A nanobody against bacterial initiation factor IF-1

The only threonine in the target, bacterial translation initiation factor IF-1, sat midway along a strand at the binding site, flanked by charged and hydrophobic neighbours. Everything said here about structures and binding comes from computation, not measurement.

Target sequence: MVKEGVLERDGEVLEALPAGFFKVKLKDIETLIRCKKSGKMNQSHISIISGDWVKVEVNQYDMAQGRIVYRYNDYKNQQQHAVAAA

Starting nanobody sequence: QVQLVESGGGLVQAGDSLRLACAASGITSRILDMGWFRQAPGKEREYIARINVLFGDTYYADSVKGRYTISRDNAKNTAYLQMNSLKPEDTANYYCAALLPSLGRFRPDSFAYWGQGTQVTVSS

Computed backbone of the complex, before any changes:
């Protein structure tokens, strides 16, 4: 269950864009959206660079806007454990 | 609510080119990608091509790579599929689709809106 109009997805940061935005490729759907760091991540001084894996909140009512809420440290190893029996 | 109107299908000869268009109307600000699929009689629906609305990046199925080109006119909310070097095996009903997020889960196969389909028939 997600909040109204907000979906959570994992994605890969492809590049930093002007004005603090990021181009993010969503994992499962593999489309591109534009994202900004959450206020919490800014308060924690978390840096985002190309190649990072992140969790984003996507606003279905404004498709160009997503919010990065978490940066994974070792996404591939975490995912290998999660999908072992597939 | 999004509505998709396809045009450009028809009967052509092998080796011909054909350009399909898909005009989107309604609440188009919610569209992530526009794409094309096709379905021949007795076969499963086949993904062909997709274009990202925001950045313009394009993706193609291996079966049509090099022969088909997807493009978009952002001002008209219209996606185009240029099909070159058509073969009889390209005969199918061609569908435009719009990818939108839905409440709940994103799924790779969850295109929310579809056009009516336009028939492309390639004779030898």
């Amino acid at each position: 269950m997600v909040k109204e109009g907000v979906l959570e997805r994992d994605g890969e940061v492809l590049e930093a864009l002007p004005a603090g935005f990021f181009k993010v490729k969503l994992k499962d759907i593999e489309t591109l959206i534009r994202c900004k760091k959450s206020g919490k991540m800014n308060q924690s001084h978390i840096s985002i660079i190309s190649g990072d894996w992140v969790k984003v909140e996507v606003n279905q009512y404004d498709m160009a806007q997503g919010r990065i809420v978490y940066r994974y440290n070792d996404y591939k190893n975490q995912q290998q454990h999660a999908v072992a029996a597939a | 609510q999004v509505q998709l109107v396809e045009s450009g299908g028809g009967l052509v000869q092998a080796g011909d080119s054909l350009r399909l268009a898909c005009a989107a109307s309604g609440i188009t600000s919610r569209i992530l990608d526009m794409g094309w699929f096709r379905q021949a009689p007795g076969k499963e629906r086949e993904y062909i091509a997709r274009i990202n609305v925001l950045f313009g990046d394009t993706y193609y199925a291996d079966s049509v790579k090099g022969r088909y080109t997807i493009s978009r006119d952002n001002a008209k909310n219209t996606a185009y599929l240029q099909m070159n070097s058509l073969k009889p095996e390209d005969t199918a009903n061609y569908y435009c689709a719009a990818l939108l997020p839905s409440l709940g889960r994103f799924r790779p196969d969850s295109f929310a809106y579809w056009g009516q389909g336009t028939q492309v028939t390639v004779s030898s």

Both chains are numbered sequentially, without an antibody numbering scheme. The binder's CDR1 and CDR2 lay against that threonine, T31, and the target strand running from E30 to R34, while CDR3 reached target L7, R9, Q60 and M63. Each step made substitutions in the template, the best design so far, and was compared with it.

The first step, S29Y+R30K+F55W, was predicted to weaken binding greatly. In CDR1, S29 had made no steady contact, while R30 had hydrogen-bonded to the target's Q60 backbone and rested on Y61. F55, in CDR2, had nestled among target L17, K23, L32, I33 and R34. Tryptophan may have been too large there, but the variant had no reliable pose and no single substitution could be blamed.

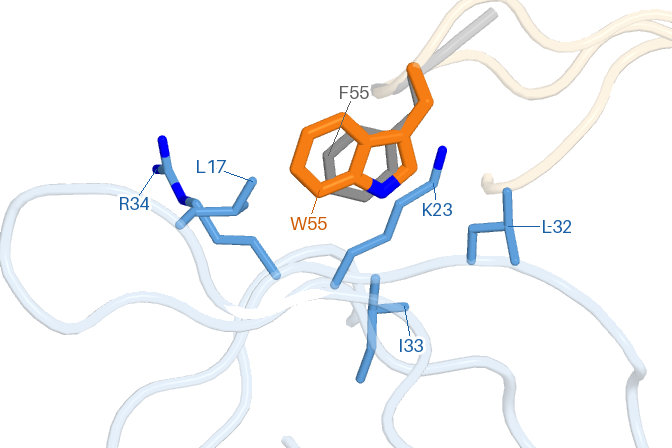
F55W beside target L17, K23 and L32 to R34, with the old side chain gray, the new one orange and the target blue. Only one of the repeated predictions is pictured each time, with dashes for its possible hydrogen bonds; the text follows the consensus of the predictions, so the two can differ.

L103I, in CDR3, left predicted binding essentially unchanged. Leucine had touched target Q60 and hydrogen-bonded to it through the backbone, whereas isoleucine made no lasting contact. Those interactions therefore seemed dispensable. The template stayed.

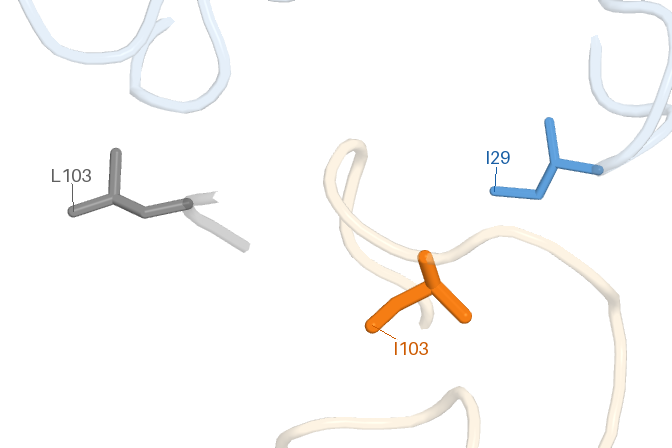
L103I near target I29, with the old binder laid onto the new pose.

With N52D+L99A, the predicted effect was strongly negative. N52, in CDR2, had lain against target L32 and hydrogen-bonded to its backbone and to T31; L99, in CDR3, had only grazed target I29 and T31. No convincing pose remained. Aspartate lacks asparagine's donor group, a plausible cost, though L99 was shortened too.

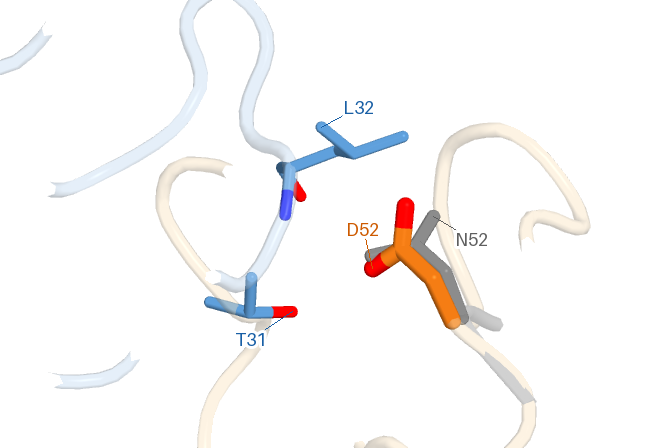
N52D by target T31 and L32, overlaid on the earlier pose.

L32E+F55L was much less likely to bind, by the model. The binder's L32, in CDR1, had leaned on target T31 and M63. The pair put a charge into that largely nonpolar contact and removed the ring from position 55, and either could explain why the variant was not placed confidently.

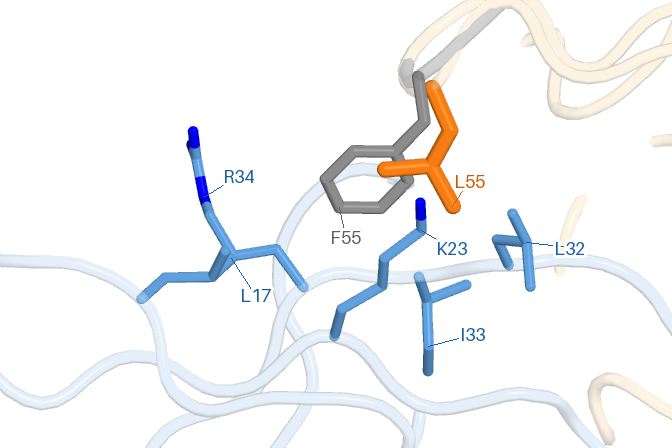
F55L by target L17, K23 and L32 to R34, overlaid on the earlier pose.

Predicted binding was also sharply reduced by D33T+F55L+L99T. D33, in CDR1, had hydrogen-bonded to target T31, which a shorter, neutral threonine might not manage. With F55 and L99 also replaced and no dependable pose, the causes could not be separated.

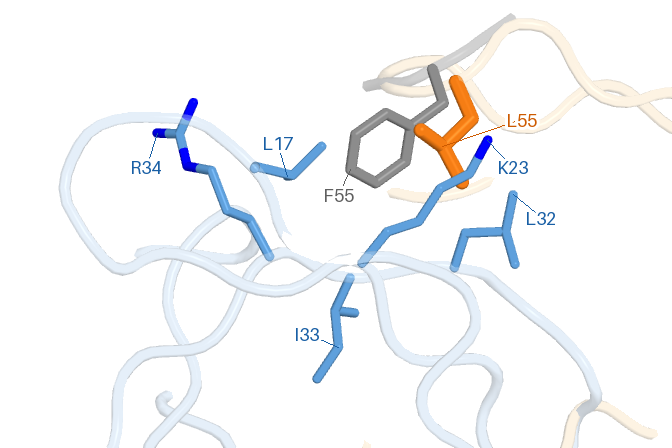
F55L near target L17, K23 and L32 to R34, with this variant on the earlier pose.

N52A+L54G was predicted to bind far worse. Alanine could not supply N52's side-chain hydrogen bonds, and glycine removed the leucine that had covered target I33 and R34. Trimming both probably left CDR2 with too little grip, and the pose became uncertain.

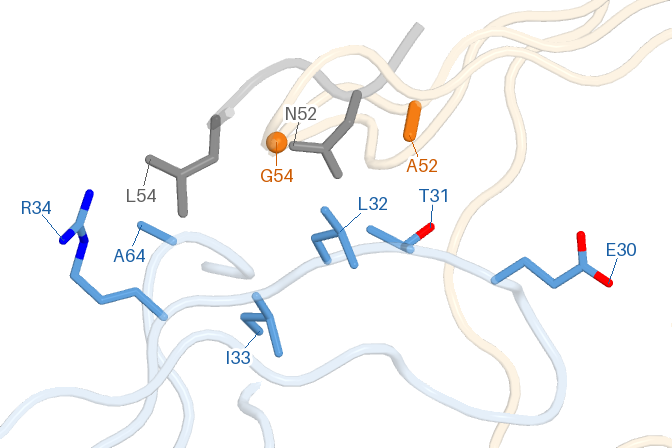
N52A+L54G facing target E30 to R34 and A64.

L99M made no appreciable difference to predicted binding. Flexible methionine settled against target I29, which leucine had only brushed, while the binder's R30 lost touch with target Y61. The changes may have offset each other, and leucine was retained.

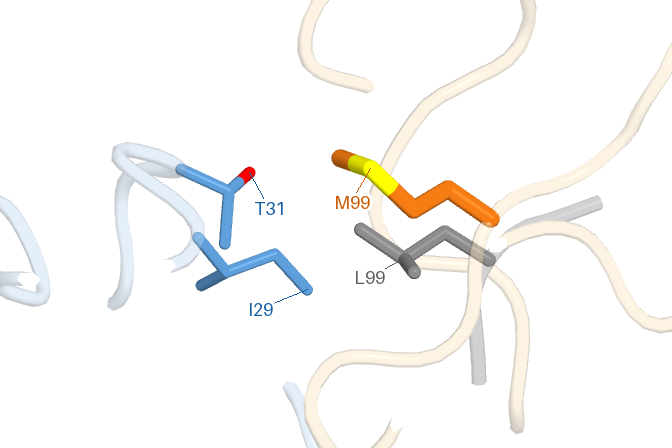
L99M beside target I29 and T31.

The predicted effect of I31T+L32Y+G104I was heavily negative. Neither I31 in CDR1 nor G104 in CDR3 had held a steady contact, but the binder's L32 had met target T31 and M63. No trustworthy pose emerged. Crowding by tyrosine or altered loop shapes were both possible.

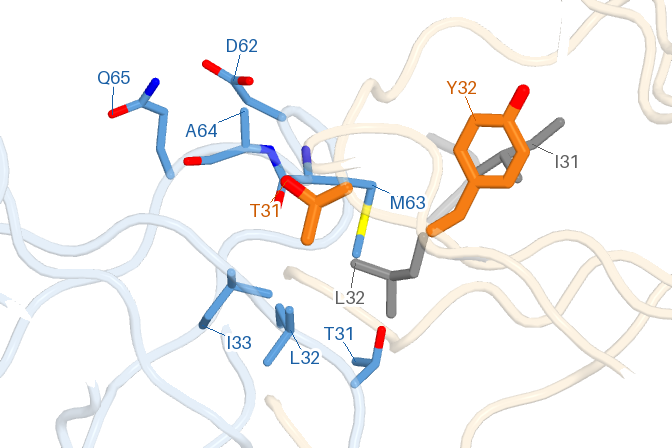
I31T+L32Y near target T31 to I33 and D62 to Q65, overlaid on the earlier pose.

L103T+R105N, both in CDR3, was predicted to strengthen binding. Threonine only skimmed target Q60, giving up leucine's packing and backbone hydrogen bond, and position 105 had no steady contact before or after. The contacts did not explain the gain. This pair became part of the template.

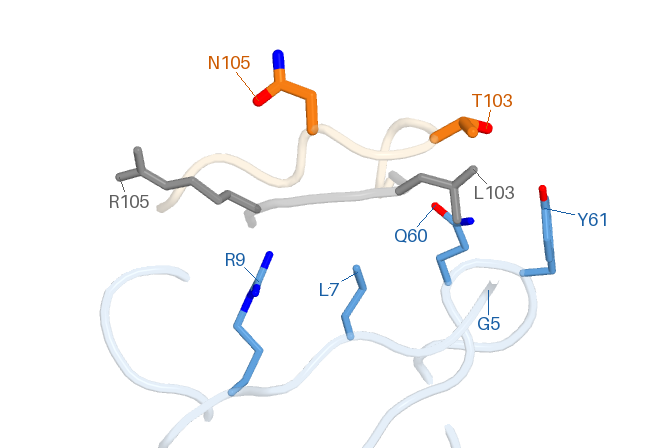
L103T+R105N with target L7, R9, Q60 and Y61.

N52H+L99P was predicted to weaken binding severely. Histidine kept the contacts with target L32 but lost the hydrogen bond to T31, and proline made no steady contact. The pose shifted: the binder's S29 gained hydrogen bonds to the target backbone at Y61 and M63, while its R50, in CDR2, lost one to the I29 backbone, and its L54 and F106 left target I33 and L7 respectively.

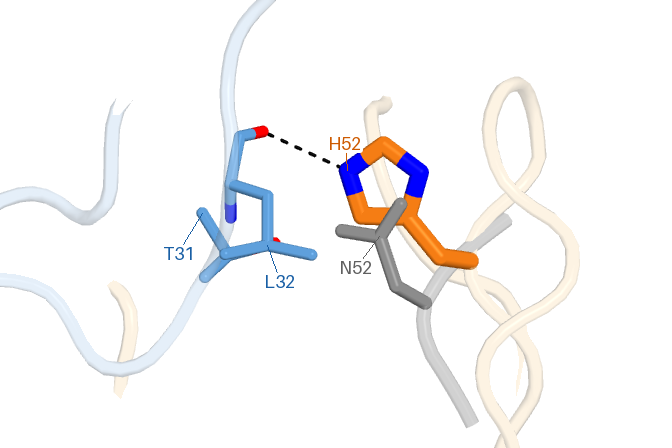
N52H beside target T31 and L32.

N52I alone reduced predicted binding. Isoleucine still lay against target L32 but could form neither of asparagine's hydrogen bonds. The binder's R50 switched from the target's I29 backbone to that of E30, and L54 left target I33. This isolated substitution suggested that position 52 needed hydrogen bonding as well as bulk.

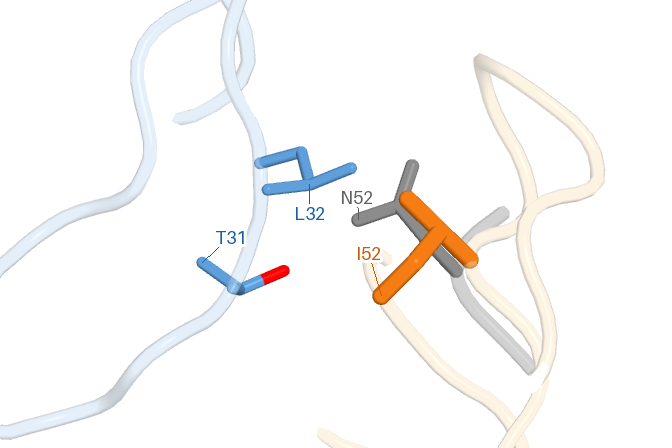
N52I beside target T31 and L32.

D33L+G104S was far less likely to bind, by the model. Leucine pressed on target T31 instead of hydrogen-bonding to it, and serine lost the backbone bond to target Q60 that G104 made in this template. The binder's D57, in CDR2, gave up its salt bridge with target K23 and bonded to T31, as though replacing the missing polar partner.

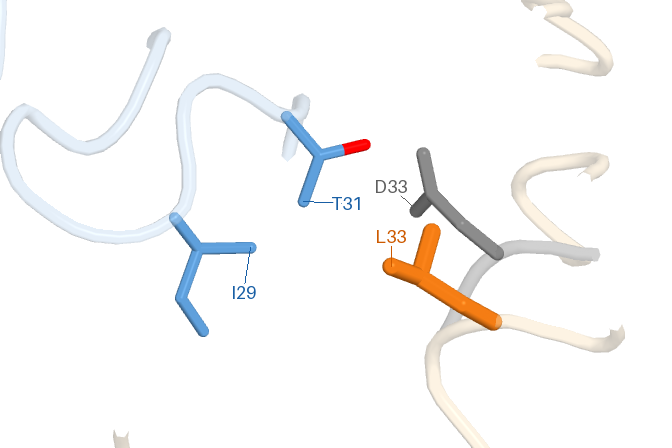
D33L beside target I29 and T31.

Predicted binding was about the same after L54I+G104T. Isoleucine kept leucine's contacts with target I33 and R34, though not A64, and threonine traded the Q60 bond for glancing contacts with target R9, D28 and I29. The binder's S29 gained backbone partners at target Y61 and M63, while F106 left target L7 and R9. Gains and losses apparently balanced, and neither substitution was kept.

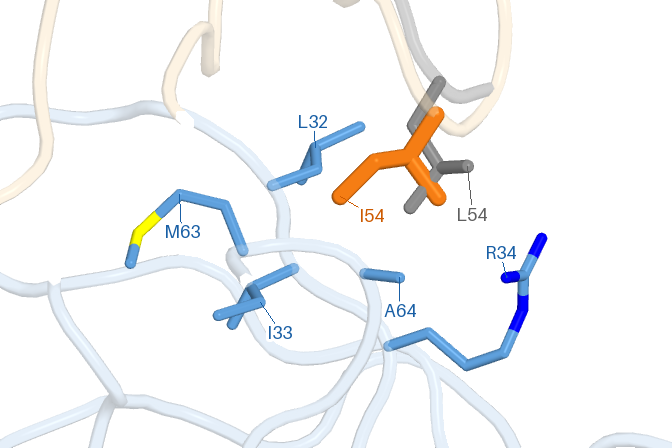
L54I with target L32 to R34, M63 and A64.

R50S+L99I was predicted to bind much worse. Serine was probably too short to reach the target's I29 backbone as arginine had. The change at the lightly engaged position 99 might also have contributed, and no pose was reliable enough to tell.

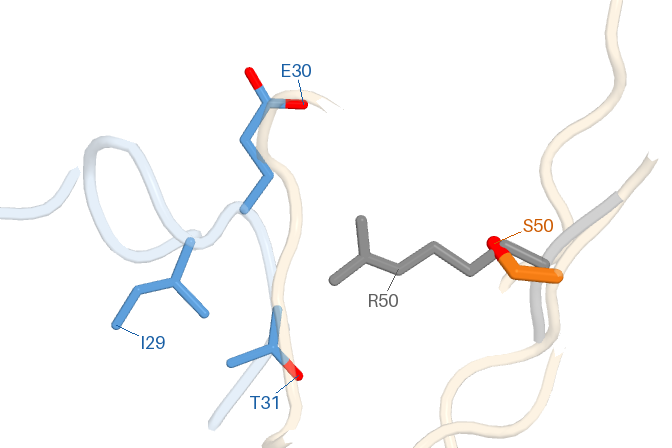
R50S near target I29 to T31, overlaid on the earlier pose.

For L54D, the predicted effect was positive. Leucine had rested on target I33, R34 and A64. Aspartate stayed against R34 and added hydrogen bonds involving its own backbone and that of R34; its negative charge may also have suited the arginine. The pose shifted, bringing the binder's R30 against target I33 and Q60, while its L32 and P101 left target M63. L54D was carried forward.

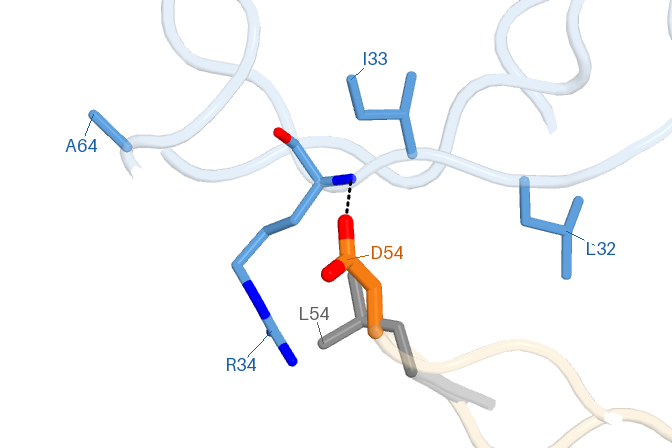
L54D with target L32 to R34 and A64.

T103I+N105R+P108E, all in CDR3, improved predicted binding. Position 103 only brushed target R9 and I29 either way, the restored R105 grazed D28 and I29, and position 108 made no steady contact. The binder's S102 gained a backbone hydrogen bond to target R9, so the loop may have settled differently, but no single substitution could be credited. All three entered the template.

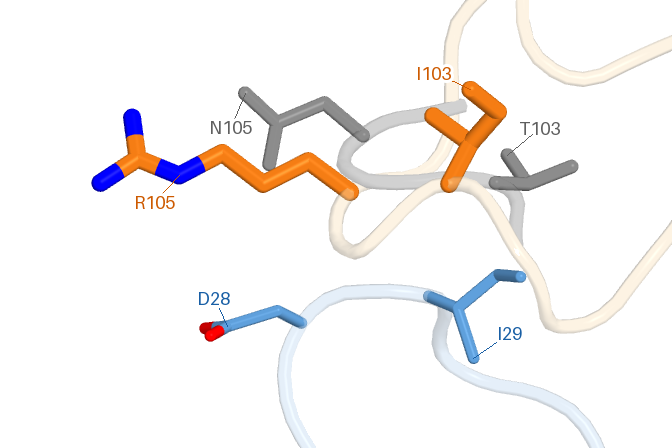
T103I+N105R near target D28 and I29.

R50N was predicted to weaken binding markedly. Arginine had hydrogen-bonded to the target's E30 backbone in this template; asparagine made no steady contact, and the binder's D33 stopped packing against target T31. As with serine, the shorter side chain probably lacked the reach.

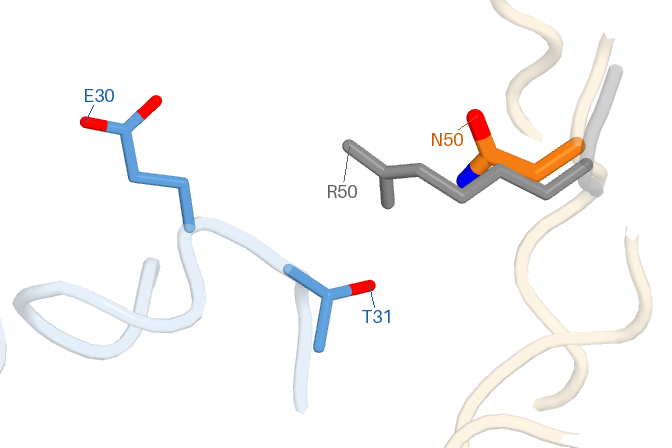
R50N near target E30 and T31.

With L99G, the binder was less likely to bind, by the model. Leucine by now packed against target I29 and T31, and glycine lost both contacts. The binder's V53 also left target M63, and S102 lost its bond to target R9. Since methionine had been tolerated, a sizeable nonpolar side chain seemed useful here.

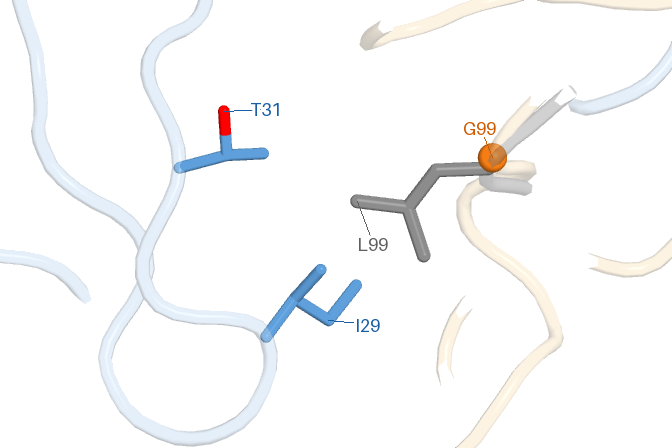
L99G near target I29 and T31.

G104F reduced predicted binding. Glycine had formed a backbone-to-backbone hydrogen bond with target I29. Phenylalanine lay on target R9 instead, and the binder's I103 moved onto target I29 as P101 left L7. Threonine had been tolerated alongside L54I in an earlier pose, so the trouble may have been the large ring or the loss of this newer bond.

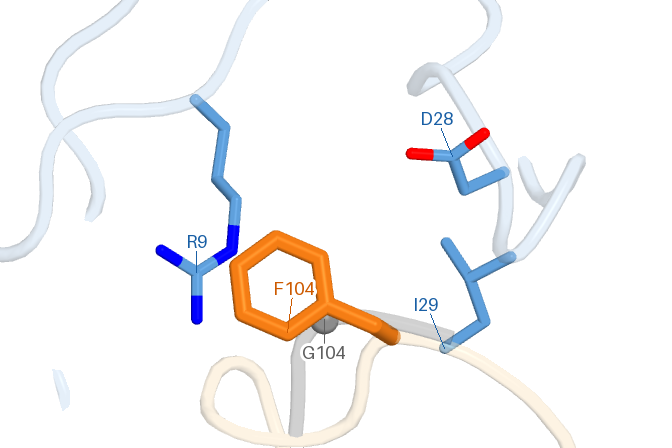
G104F with target R9, D28 and I29.

The best design was therefore the template produced by T103I+N105R+P108E. It differed from the start by L54D+L103I+P108E, had a confidently modelled interface and was predicted to bind far better.

Final sequence: QVQLVESGGGLVQAGDSLRLACAASGITSRILDMGWFRQAPGKEREYIARINVDFGDTYYADSVKGRYTISRDNAKNTAYLQMNSLKPEDTANYYCAALLPSIGRFREDSFAYWGQGTQVTVSS

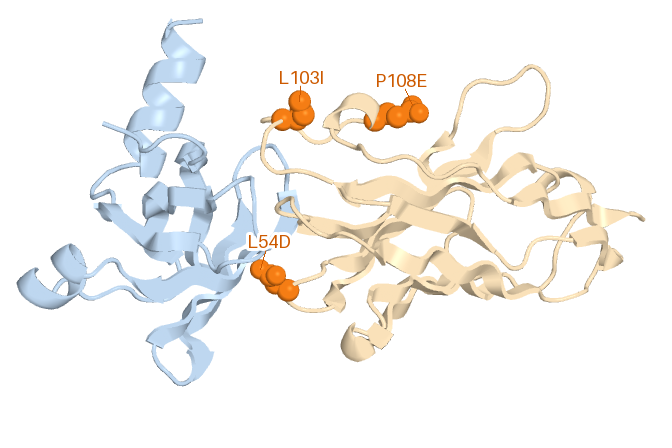
The final complex, with the target pale blue, the binder pale orange and side chains that differ from the start as orange spheres.

The predictions favored a binder that met the target's E30 to R34 strand with well-placed polar groups: a long R50 reaching the backbone, N52 bonding to T31 and the L32 backbone, D54 against R34, and D33 bonding to T31. They also favored a sizeable nonpolar residue at binder position 99, over target I29 and T31. The best model further placed the binder's F55 ring between target L17 and R34, D57 against target K23, L32 on target T31, R30 along target Q60 to A64, and the CDR3 backbone against target R9, D28 and I29. D33, F55, L32 and R30 were only changed in combinations, and D57 never, so their individual importance was less certain. Position 103 accepted several side chains. The model disfavored shortening R50, making position 52 nonpolar, removing the side chain at 99 and putting a bulky ring at 104.